# Designing a minibinder against a Pontibacter NlpE domain protein

The target is the copper resistance protein NlpE N-terminal domain-containing protein from Pontibacter.

Target sequence: MMMKNILPFFLLAALHLSSGEAQASDSNKIVPTERTSVLTTQKAAGGTYVGTIPCADCKGIKMELTLADNKAGKGKTYVLKQTYLGKPAGKNALQSTGKWFAATGNSQNPKAVIYQLIPDKAYEPLYFERLNDKTIEMLDQDQNKIAAKGNYKLQKQP

Starting binder sequence: GVRFEKENGRPIVYLYEDGKLVKTVRFKPYVKLTDEVSQDLKNILSEISDVEYIKRILRPYDVQ

Structure prediction before any mutation:
Amino acid sequence: MMMKNILPFFLLAALHLSSGEAQASDSNKIVPTERTSVLTTQKAAGGTYVGTIPCADCKGIKMELTLADNKAGKGKTYVLKQTYLGKPAGKNALQSTGKWFAATGNSQNPKAVIYQLIPDKAYEPLYFERLNDKTIEMLDQDQNKIAAKGNYKLQKQP
Amino acid sequence: GVRFEKENGRPIVYLYEDGKLVKTVRFKPYVKLTDEVSQDLKNILSEISDVEYIKRILRPYDVQ
């Protein structure tokens, strides 16, 4: 049942998150624009990030996430190793691969830079917020901060 | 297939199955995709034939 509604030509998107609209009037070339910041963040994404997150039925999940940007192909790929601590050796690790991209914004923070990890197989995607040059944080399935206690941060390895 | 559009700067993704539109995903207003990021997402989705998996990938963005 399809009603063709005119877009409500209602320019009420007058929510002025105007601060995000790239006032690049300062030409001191020290301050990257918002667009440049996204590109810089994607280039800085490369590397291996390691941390241990809580596990309800084990001692913790050691996550080792390697993000890569293979510019020649369909280039942004990842490898994720998850080791379930306290489970028998030889049966306690999973490795998965997929592609990633960065987007900006979740309901908690419209400036959050979030890596989307899209598995090659039809597993659930994973989401990590970049907190700074060395730290990313695992998010819930709505891309918001996980409210449960414990560590959800991964640290970039040298 | 998928088709990416913008409507007043907001991303919209149309999902087709057998040439028929089966879902329109309008992105939540706080999500920003630059042209590069939109191309990355488009490249990822173009390799997926399972429309239900595409819906799952897009779920966090869908204003629903």

All structures and outcomes here are computed rather than measured, with each effect judged at the predicted binding interface.

## 1. Tyr30Phe and Pro60Gln

This variant is predicted to grip the target far less tightly than the starting design. Binder loop residue Tyr30 originally rests against the target's Gly105, Asn106 and Ser107, while Pro60, in the second helix, meets target Tyr127 and Gln143. The variant has no reliable modelled placement, and neither change can be singled out.

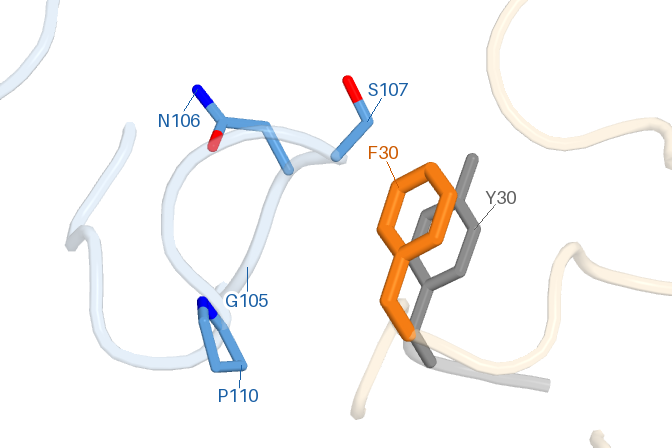
Tyr30Phe beside target Gly105, Asn106 and Ser107, with the old side chain gray, the new one orange and target residues blue. Throughout, dashed lines are the polar contacts of just the one model drawn; some don't hold up in repeat predictions, and the text doesn't count them.

## 2. Arg59Lys

With Arg59Lys, predicted affinity worsens. Arginine in the second helix forms a salt bridge with target Asp142, whereas lysine makes no lasting contact. The charge is unchanged, so arginine's reach and broad guanidinium group probably matter.

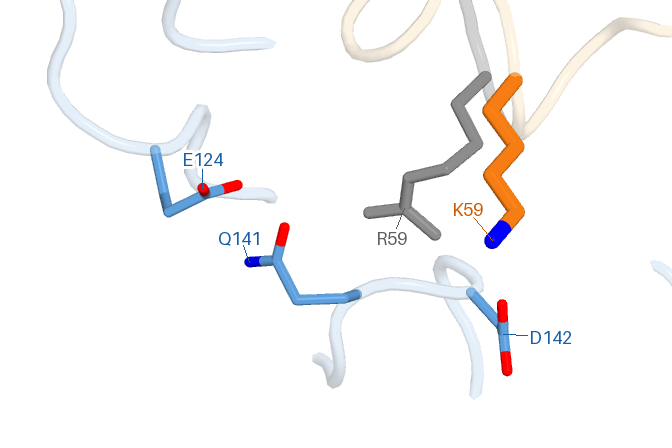
Arg59Lys with target Glu124, Gln141 and Asp142.

## 3. Tyr61Ser

The Tyr61Ser variant's modelled binding falls far short of the working design's. Tyr61, in the second helix, hydrogen-bonds to target Gln116, but with serine the binding position becomes uncertain. A hydroxyl on so short a side chain apparently cannot replace a large aromatic ring.

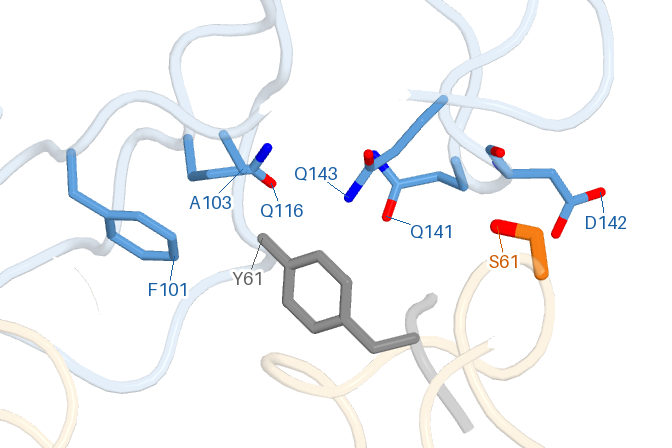
Tyr61Ser laid onto the earlier design's pose, with target Phe101, Gln116 and Gln143.

## 4. Arg56Val

Arg56Val is predicted to give a much weaker binder. Arg56, also in the second helix, lies along target Glu124, pairs with its charge and hydrogen-bonds to the backbone of target Ala122. Short, nonpolar valine can supply neither polar interaction, which may explain why no dependable complex emerges.

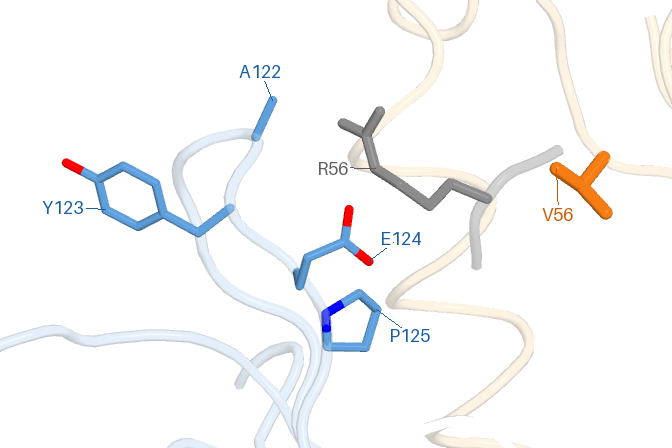
Arg56Val laid onto the earlier design's pose, with target Ala122 and Glu124.

## 5. Leu41Ala and Ile57Leu

This form is expected to hold the target far less tightly. Leu41 in the first helix touches target Phe101, and Ile57 in the second touches target Ile118. The variant cannot be placed with confidence. Disturbed hydrophobic packing is a plausible cause, though the pair does not separate the two effects.

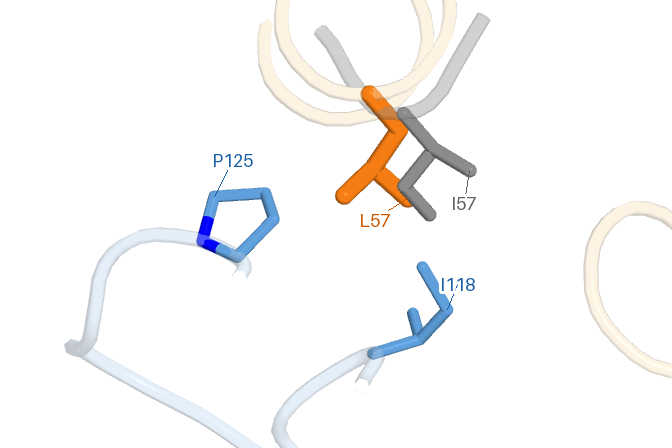
Ile57Leu with target Ile118 and Pro125.

## 6. Glu47Tyr and Pro60Ala

Predicted affinity is roughly maintained with these changes, and the working design stays as it is. In the first helix, tyrosine gives up Glu47's salt bridge with target Lys99 and finds no regular partner. Ala60 still reaches target Tyr127 but loses Gln143. Neither the bridge nor the proline appears essential.

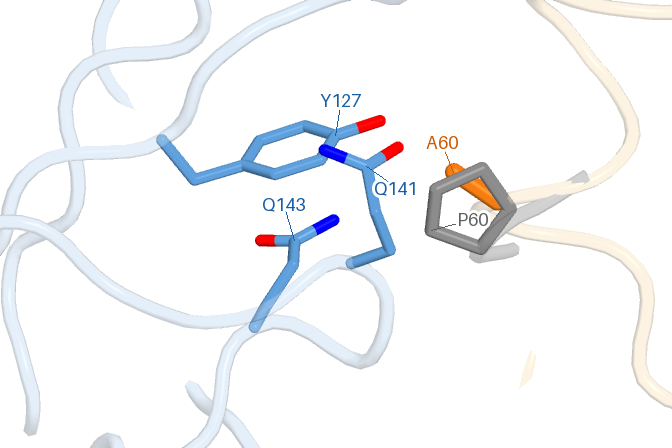
Pro60Ala with target Tyr127, Gln141 and Gln143.

## 7. Tyr30Arg

In predicted binding, Tyr30Arg underperforms the working design. Arginine leaves the target's Gly105–Ser107 stretch for Pro110, and binder Lys32 loses its backbone hydrogen bond with target Thr104. A new contact between binder Thr34 and target Arg35 does not compensate. Tyrosine may help keep the two loops aligned.

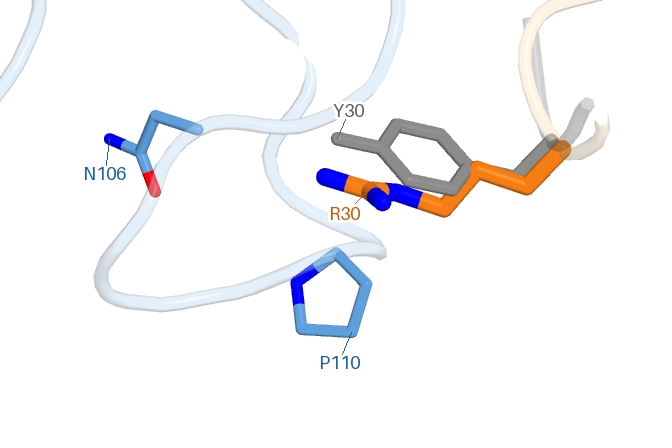
Tyr30Arg with target Asn106 and Pro110, the old binder laid onto the new pose.

## 8. Ile57Leu

On its own, Ile57Leu yields a weaker predicted binder. Leucine keeps target Ile118 and adds Pro125, but binder Tyr53 loses its hydrogen bond to the backbone of target Pro119. The different branching may displace this neighbor. The decline is smaller than in variant 5, suggesting that Leu41Ala contributed there.

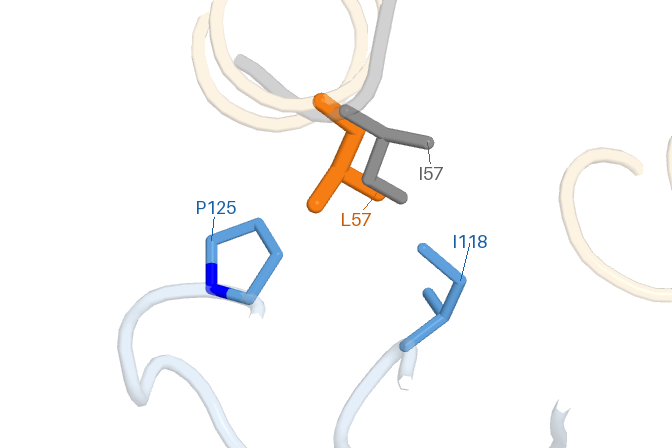
Ile57Leu with target Ile118 and Pro125.

## 9. Tyr53Leu

The Tyr53Leu form grips less tightly in the prediction. From the second helix, tyrosine hydrogen-bonds to the target backbone at Pro119 and Lys121 and leans against Ala122. Leucine only grazes Pro119, presumably because it lacks both the length and the hydroxyl.

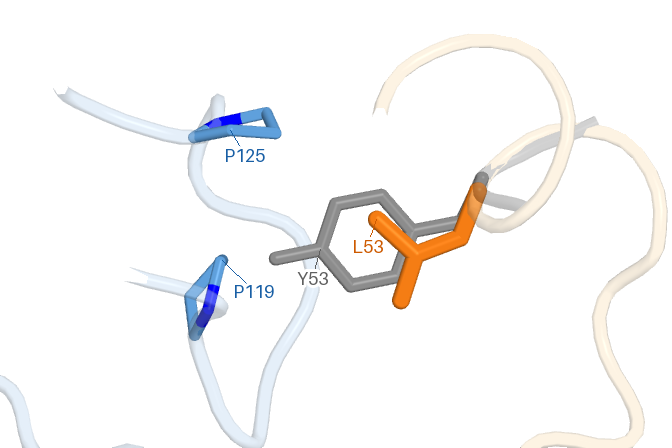
Tyr53Leu with target Pro119 and Pro125, the old binder laid onto the new pose.

## 10. Pro60Ala and Tyr61Phe

Computed affinity holds about level, and neither change is kept. Ala60 this time touches target Gln143 rather than Tyr127. Phe61 trades the hydrogen bond for packing against target Gln116 and Phe101. Compared with the serine variant, this suggests that the ring matters more than the hydroxyl at position 61.

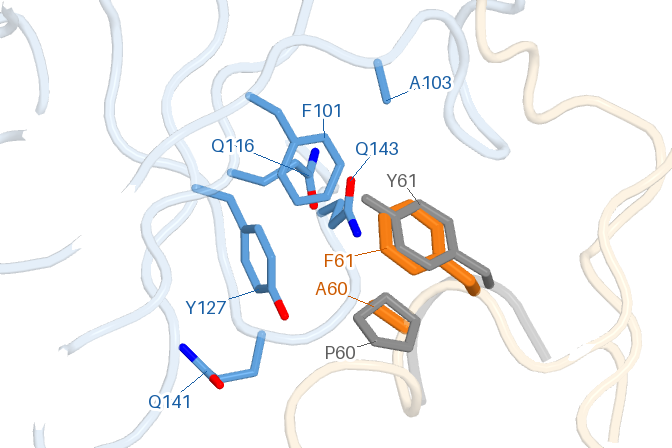
Tyr61Phe and Pro60Ala with target Phe101, Gln116, Tyr127 and Gln143.

## 11. Phe4Met and Leu15Ile

This variant outperforms the working design in predicted binding, and both changes are carried forward. The positions lie in the binder's first and second strands and make no persistent target contact before or after. Contacts do not explain the gain, although an effect on the binder's own fold is possible.

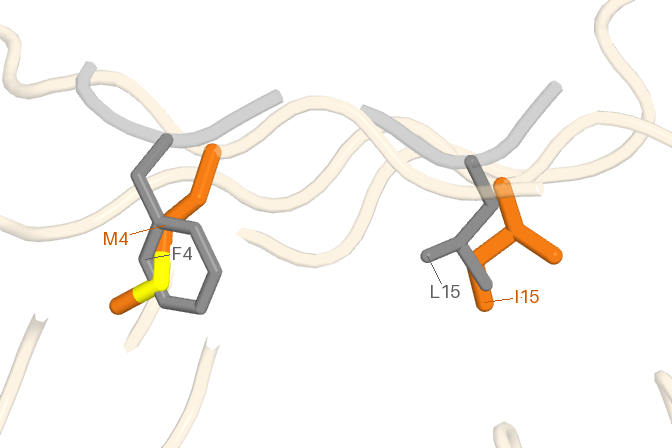
Phe4Met and Leu15Ile, with no target residue close enough to draw.

## 12. Tyr53Phe

Built from the new working design, Tyr53Phe is the weaker predicted binder. The ring lies against target Pro119, Lys121 and Ala122, but the hydrogen bond to the Pro119 backbone disappears and the binder shifts. Together with the leucine result, this points to tyrosine's hydroxyl as an anchor.

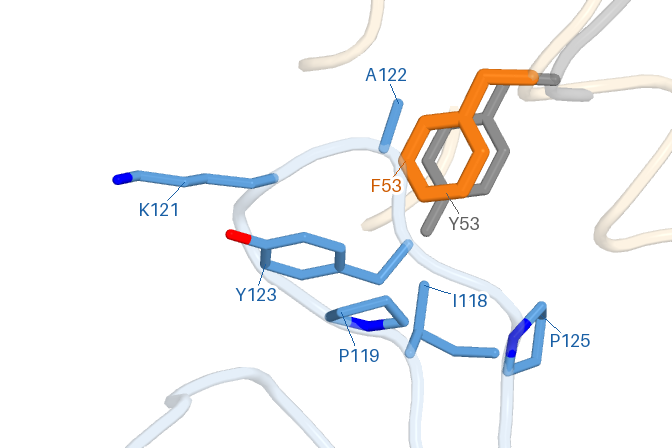
Tyr53Phe with target Pro119, Lys121 and Ala122.

## 13. Lys32Arg and Ile57Pro

This form is predicted to grip much less tightly. Lys32 originally bonds backbone to backbone with target Thr104, and Ile57 contacts target Ile118. The variant has no trustworthy bound arrangement. Proline lacks a backbone amide hydrogen and may distort the second helix, making it the likelier cause, though neither change is tested alone.

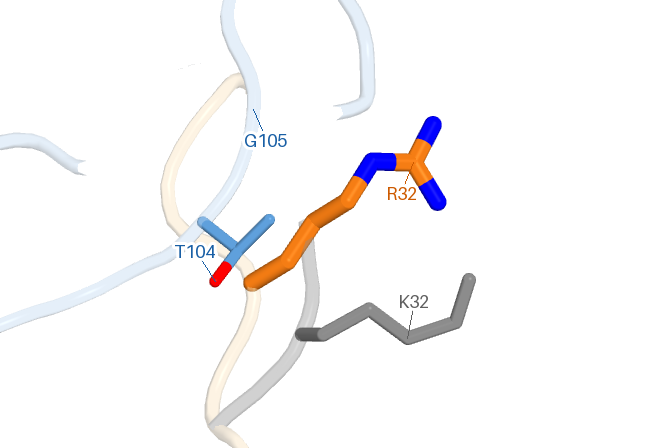
Lys32Arg with target Thr104 and Gly105.

## 14. Glu7Arg

Predicted affinity improves greatly with Glu7Arg, which joins the working design. Neither side chain at this first-strand position steadily touches the target. Elsewhere, the backbone of binder Ile57 gains a hydrogen bond to target Gln116, while binder Val37 loses target Ala102 and binder Glu47 loses its bridge to target Lys99. The charge reversal seems to act indirectly, and these contacts do not readily explain so large a gain.

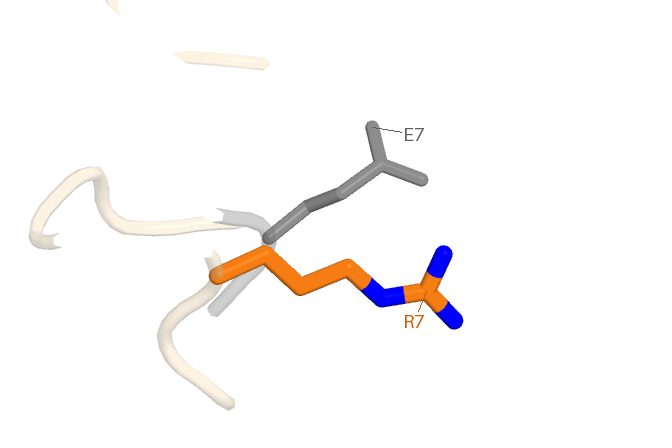
Glu7Arg, with no target residue close enough to draw.

## 15. Val31Leu, Asp40Phe and Arg59Ile

This variant's modelled binding lags far behind the working design's. Loop position 31 only brushes the target with either side chain. In the first helix, Phe40 replaces a salt bridge to target Lys76 with packing against Gly73, Lys76, Lys99 and Phe101. Ile59 loses arginine's bonds to target Asp142 and the Gln141 backbone. The binder shifts, and its Glu36 also parts from target Lys76. Added packing apparently cannot offset the lost charge pairs, but individual effects remain unresolved.

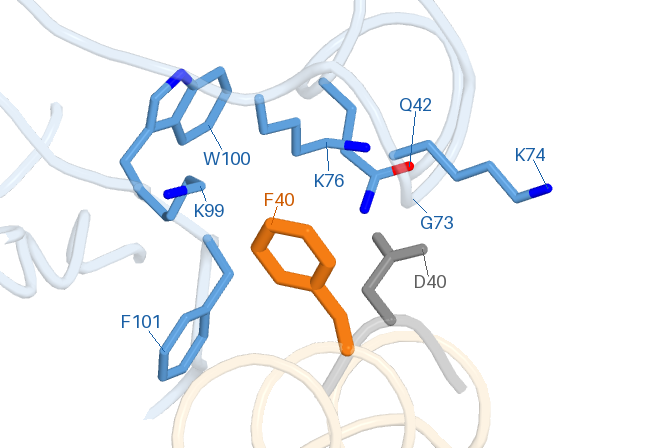
Asp40Phe with target Gly73, Lys76, Lys99 and Phe101.

## 16. Pro29Glu, Val37Ser and Lys42Tyr

The resulting variant is the stronger predicted binder, so all three changes are kept. Binder positions 29, in a loop, and 42, in the first helix, make no sustained target contact either way. In that same helix, Ser37 exchanges valine's contact with target Phe101 for hydrogen bonds to target Gln42 and the Ala102 backbone. Binder Leu33 and Ile44 gain contact with Phe101, and binder Asp40 settles against target Lys76. A small polar residue may let the helix seat better, but serine's share is not isolated.

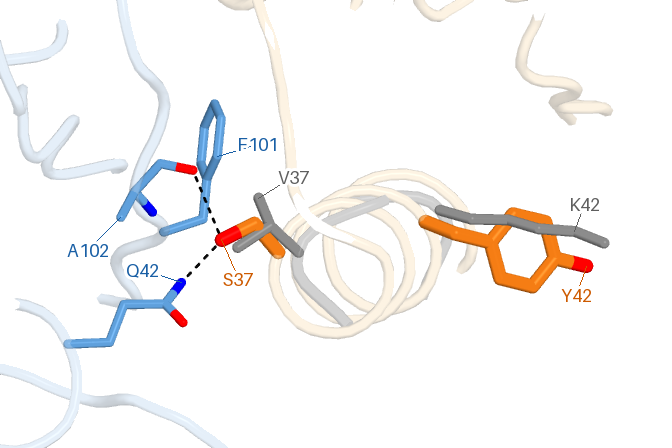
Val37Ser and Lys42Tyr with target Gln42, Phe101 and Ala102.

## 17. Lys32Ser

The Lys32Ser form is expected to grip about as tightly and is not adopted. The hydrogen bond with target Thr104 survives, as suits an interaction made by backbone atoms. Binder Arg56 loses contact with target Pro125 and the Ala122 backbone at little apparent cost.

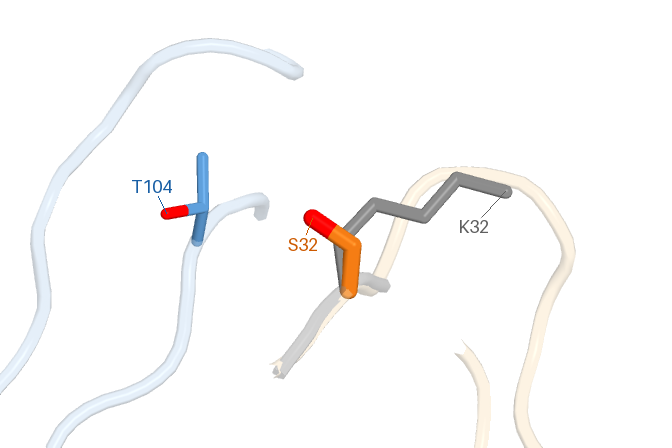
Lys32Ser with target Thr104, the old binder laid onto the new pose.

## 18. Ser37Glu

Ser37Glu leaves predicted affinity about the same, and serine stays. Glutamate rests against target Ala102 without serine's hydrogen bonds. The binder shifts, with its Tyr53 and Arg56 losing bonds to the target backbone at Lys121 and Ala122, respectively. Serine's bonds therefore seem dispensable.

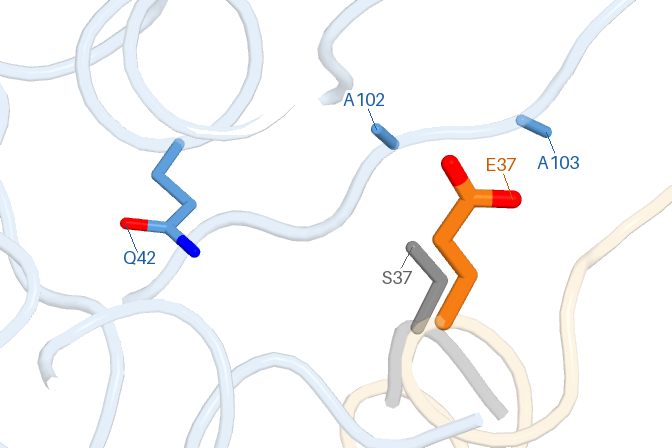
Ser37Glu with target Gln42, Ala102 and Ala103.

## 19. Ser37Gln

In computed binding, Ser37Gln parallels the working design and is not kept. Glutamine also lies against target Ala102, and the same hydrogen bonds disappear as with glutamate. Position 37 appears to accept polar side chains of different sizes, charged or neutral.

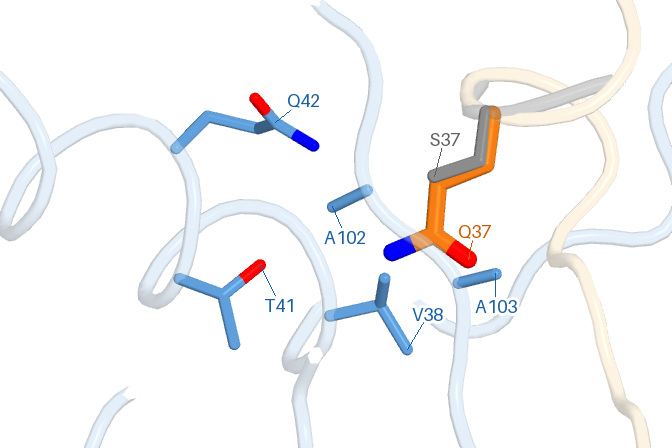
Ser37Gln with target Gln42 and Ala102, the old binder laid onto the new pose.

## The final design and what the target favors

The best design is variant 16, carrying Phe4Met, Glu7Arg, Leu15Ile, Pro29Glu, Val37Ser and Lys42Tyr. Its interface is confidently modelled, and it is predicted to bind far better than the starting design.

Final binder sequence: GVRMEKRNGRPIVYIYEDGKLVKTVRFKEYVKLTDESSQDLYNILSEISDVEYIKRILRPYDVQ

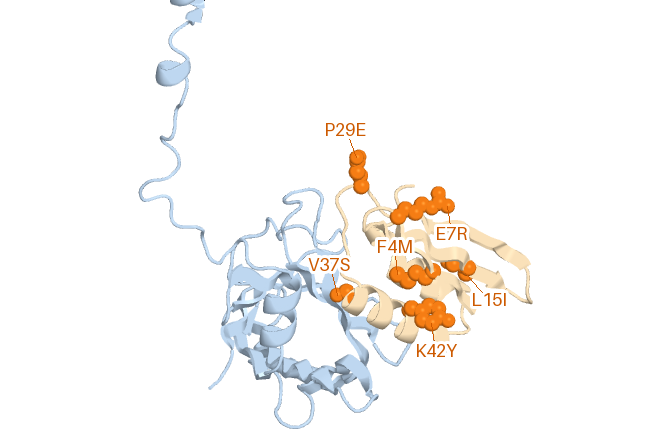
The final complex, with the target pale blue, the binder pale orange and side chains that differ from the start as orange spheres.

The predictions favor hydrophobic packing against target Phe101 and Ile118, supplied by binder Leu33, Leu41, Ile44 and Ile57, with isoleucine preferred over leucine at 57. The binder's second helix benefits from tyrosine at 53 for bonding to the target backbone, an aromatic ring at 61, and arginines at 56 and 59 facing target Glu124 and Asp142. Binder Tyr30 suits the target's Gly105–Ser107 loop. Binder Glu36 and Asp40 complement target Lys76, though neither is tested alone.

Binder positions 32, 37, 47 and 60 tolerate at least some substitutions. Positions away from the interface also deserve attention, since Glu7Arg brings the largest predicted gain. The predictions argue against removing the hydroxyl at 53, the ring at 61 or either interface arginine, and against arginine at 30. More tentatively, they disfavor shrinking Leu41 or placing proline at 57.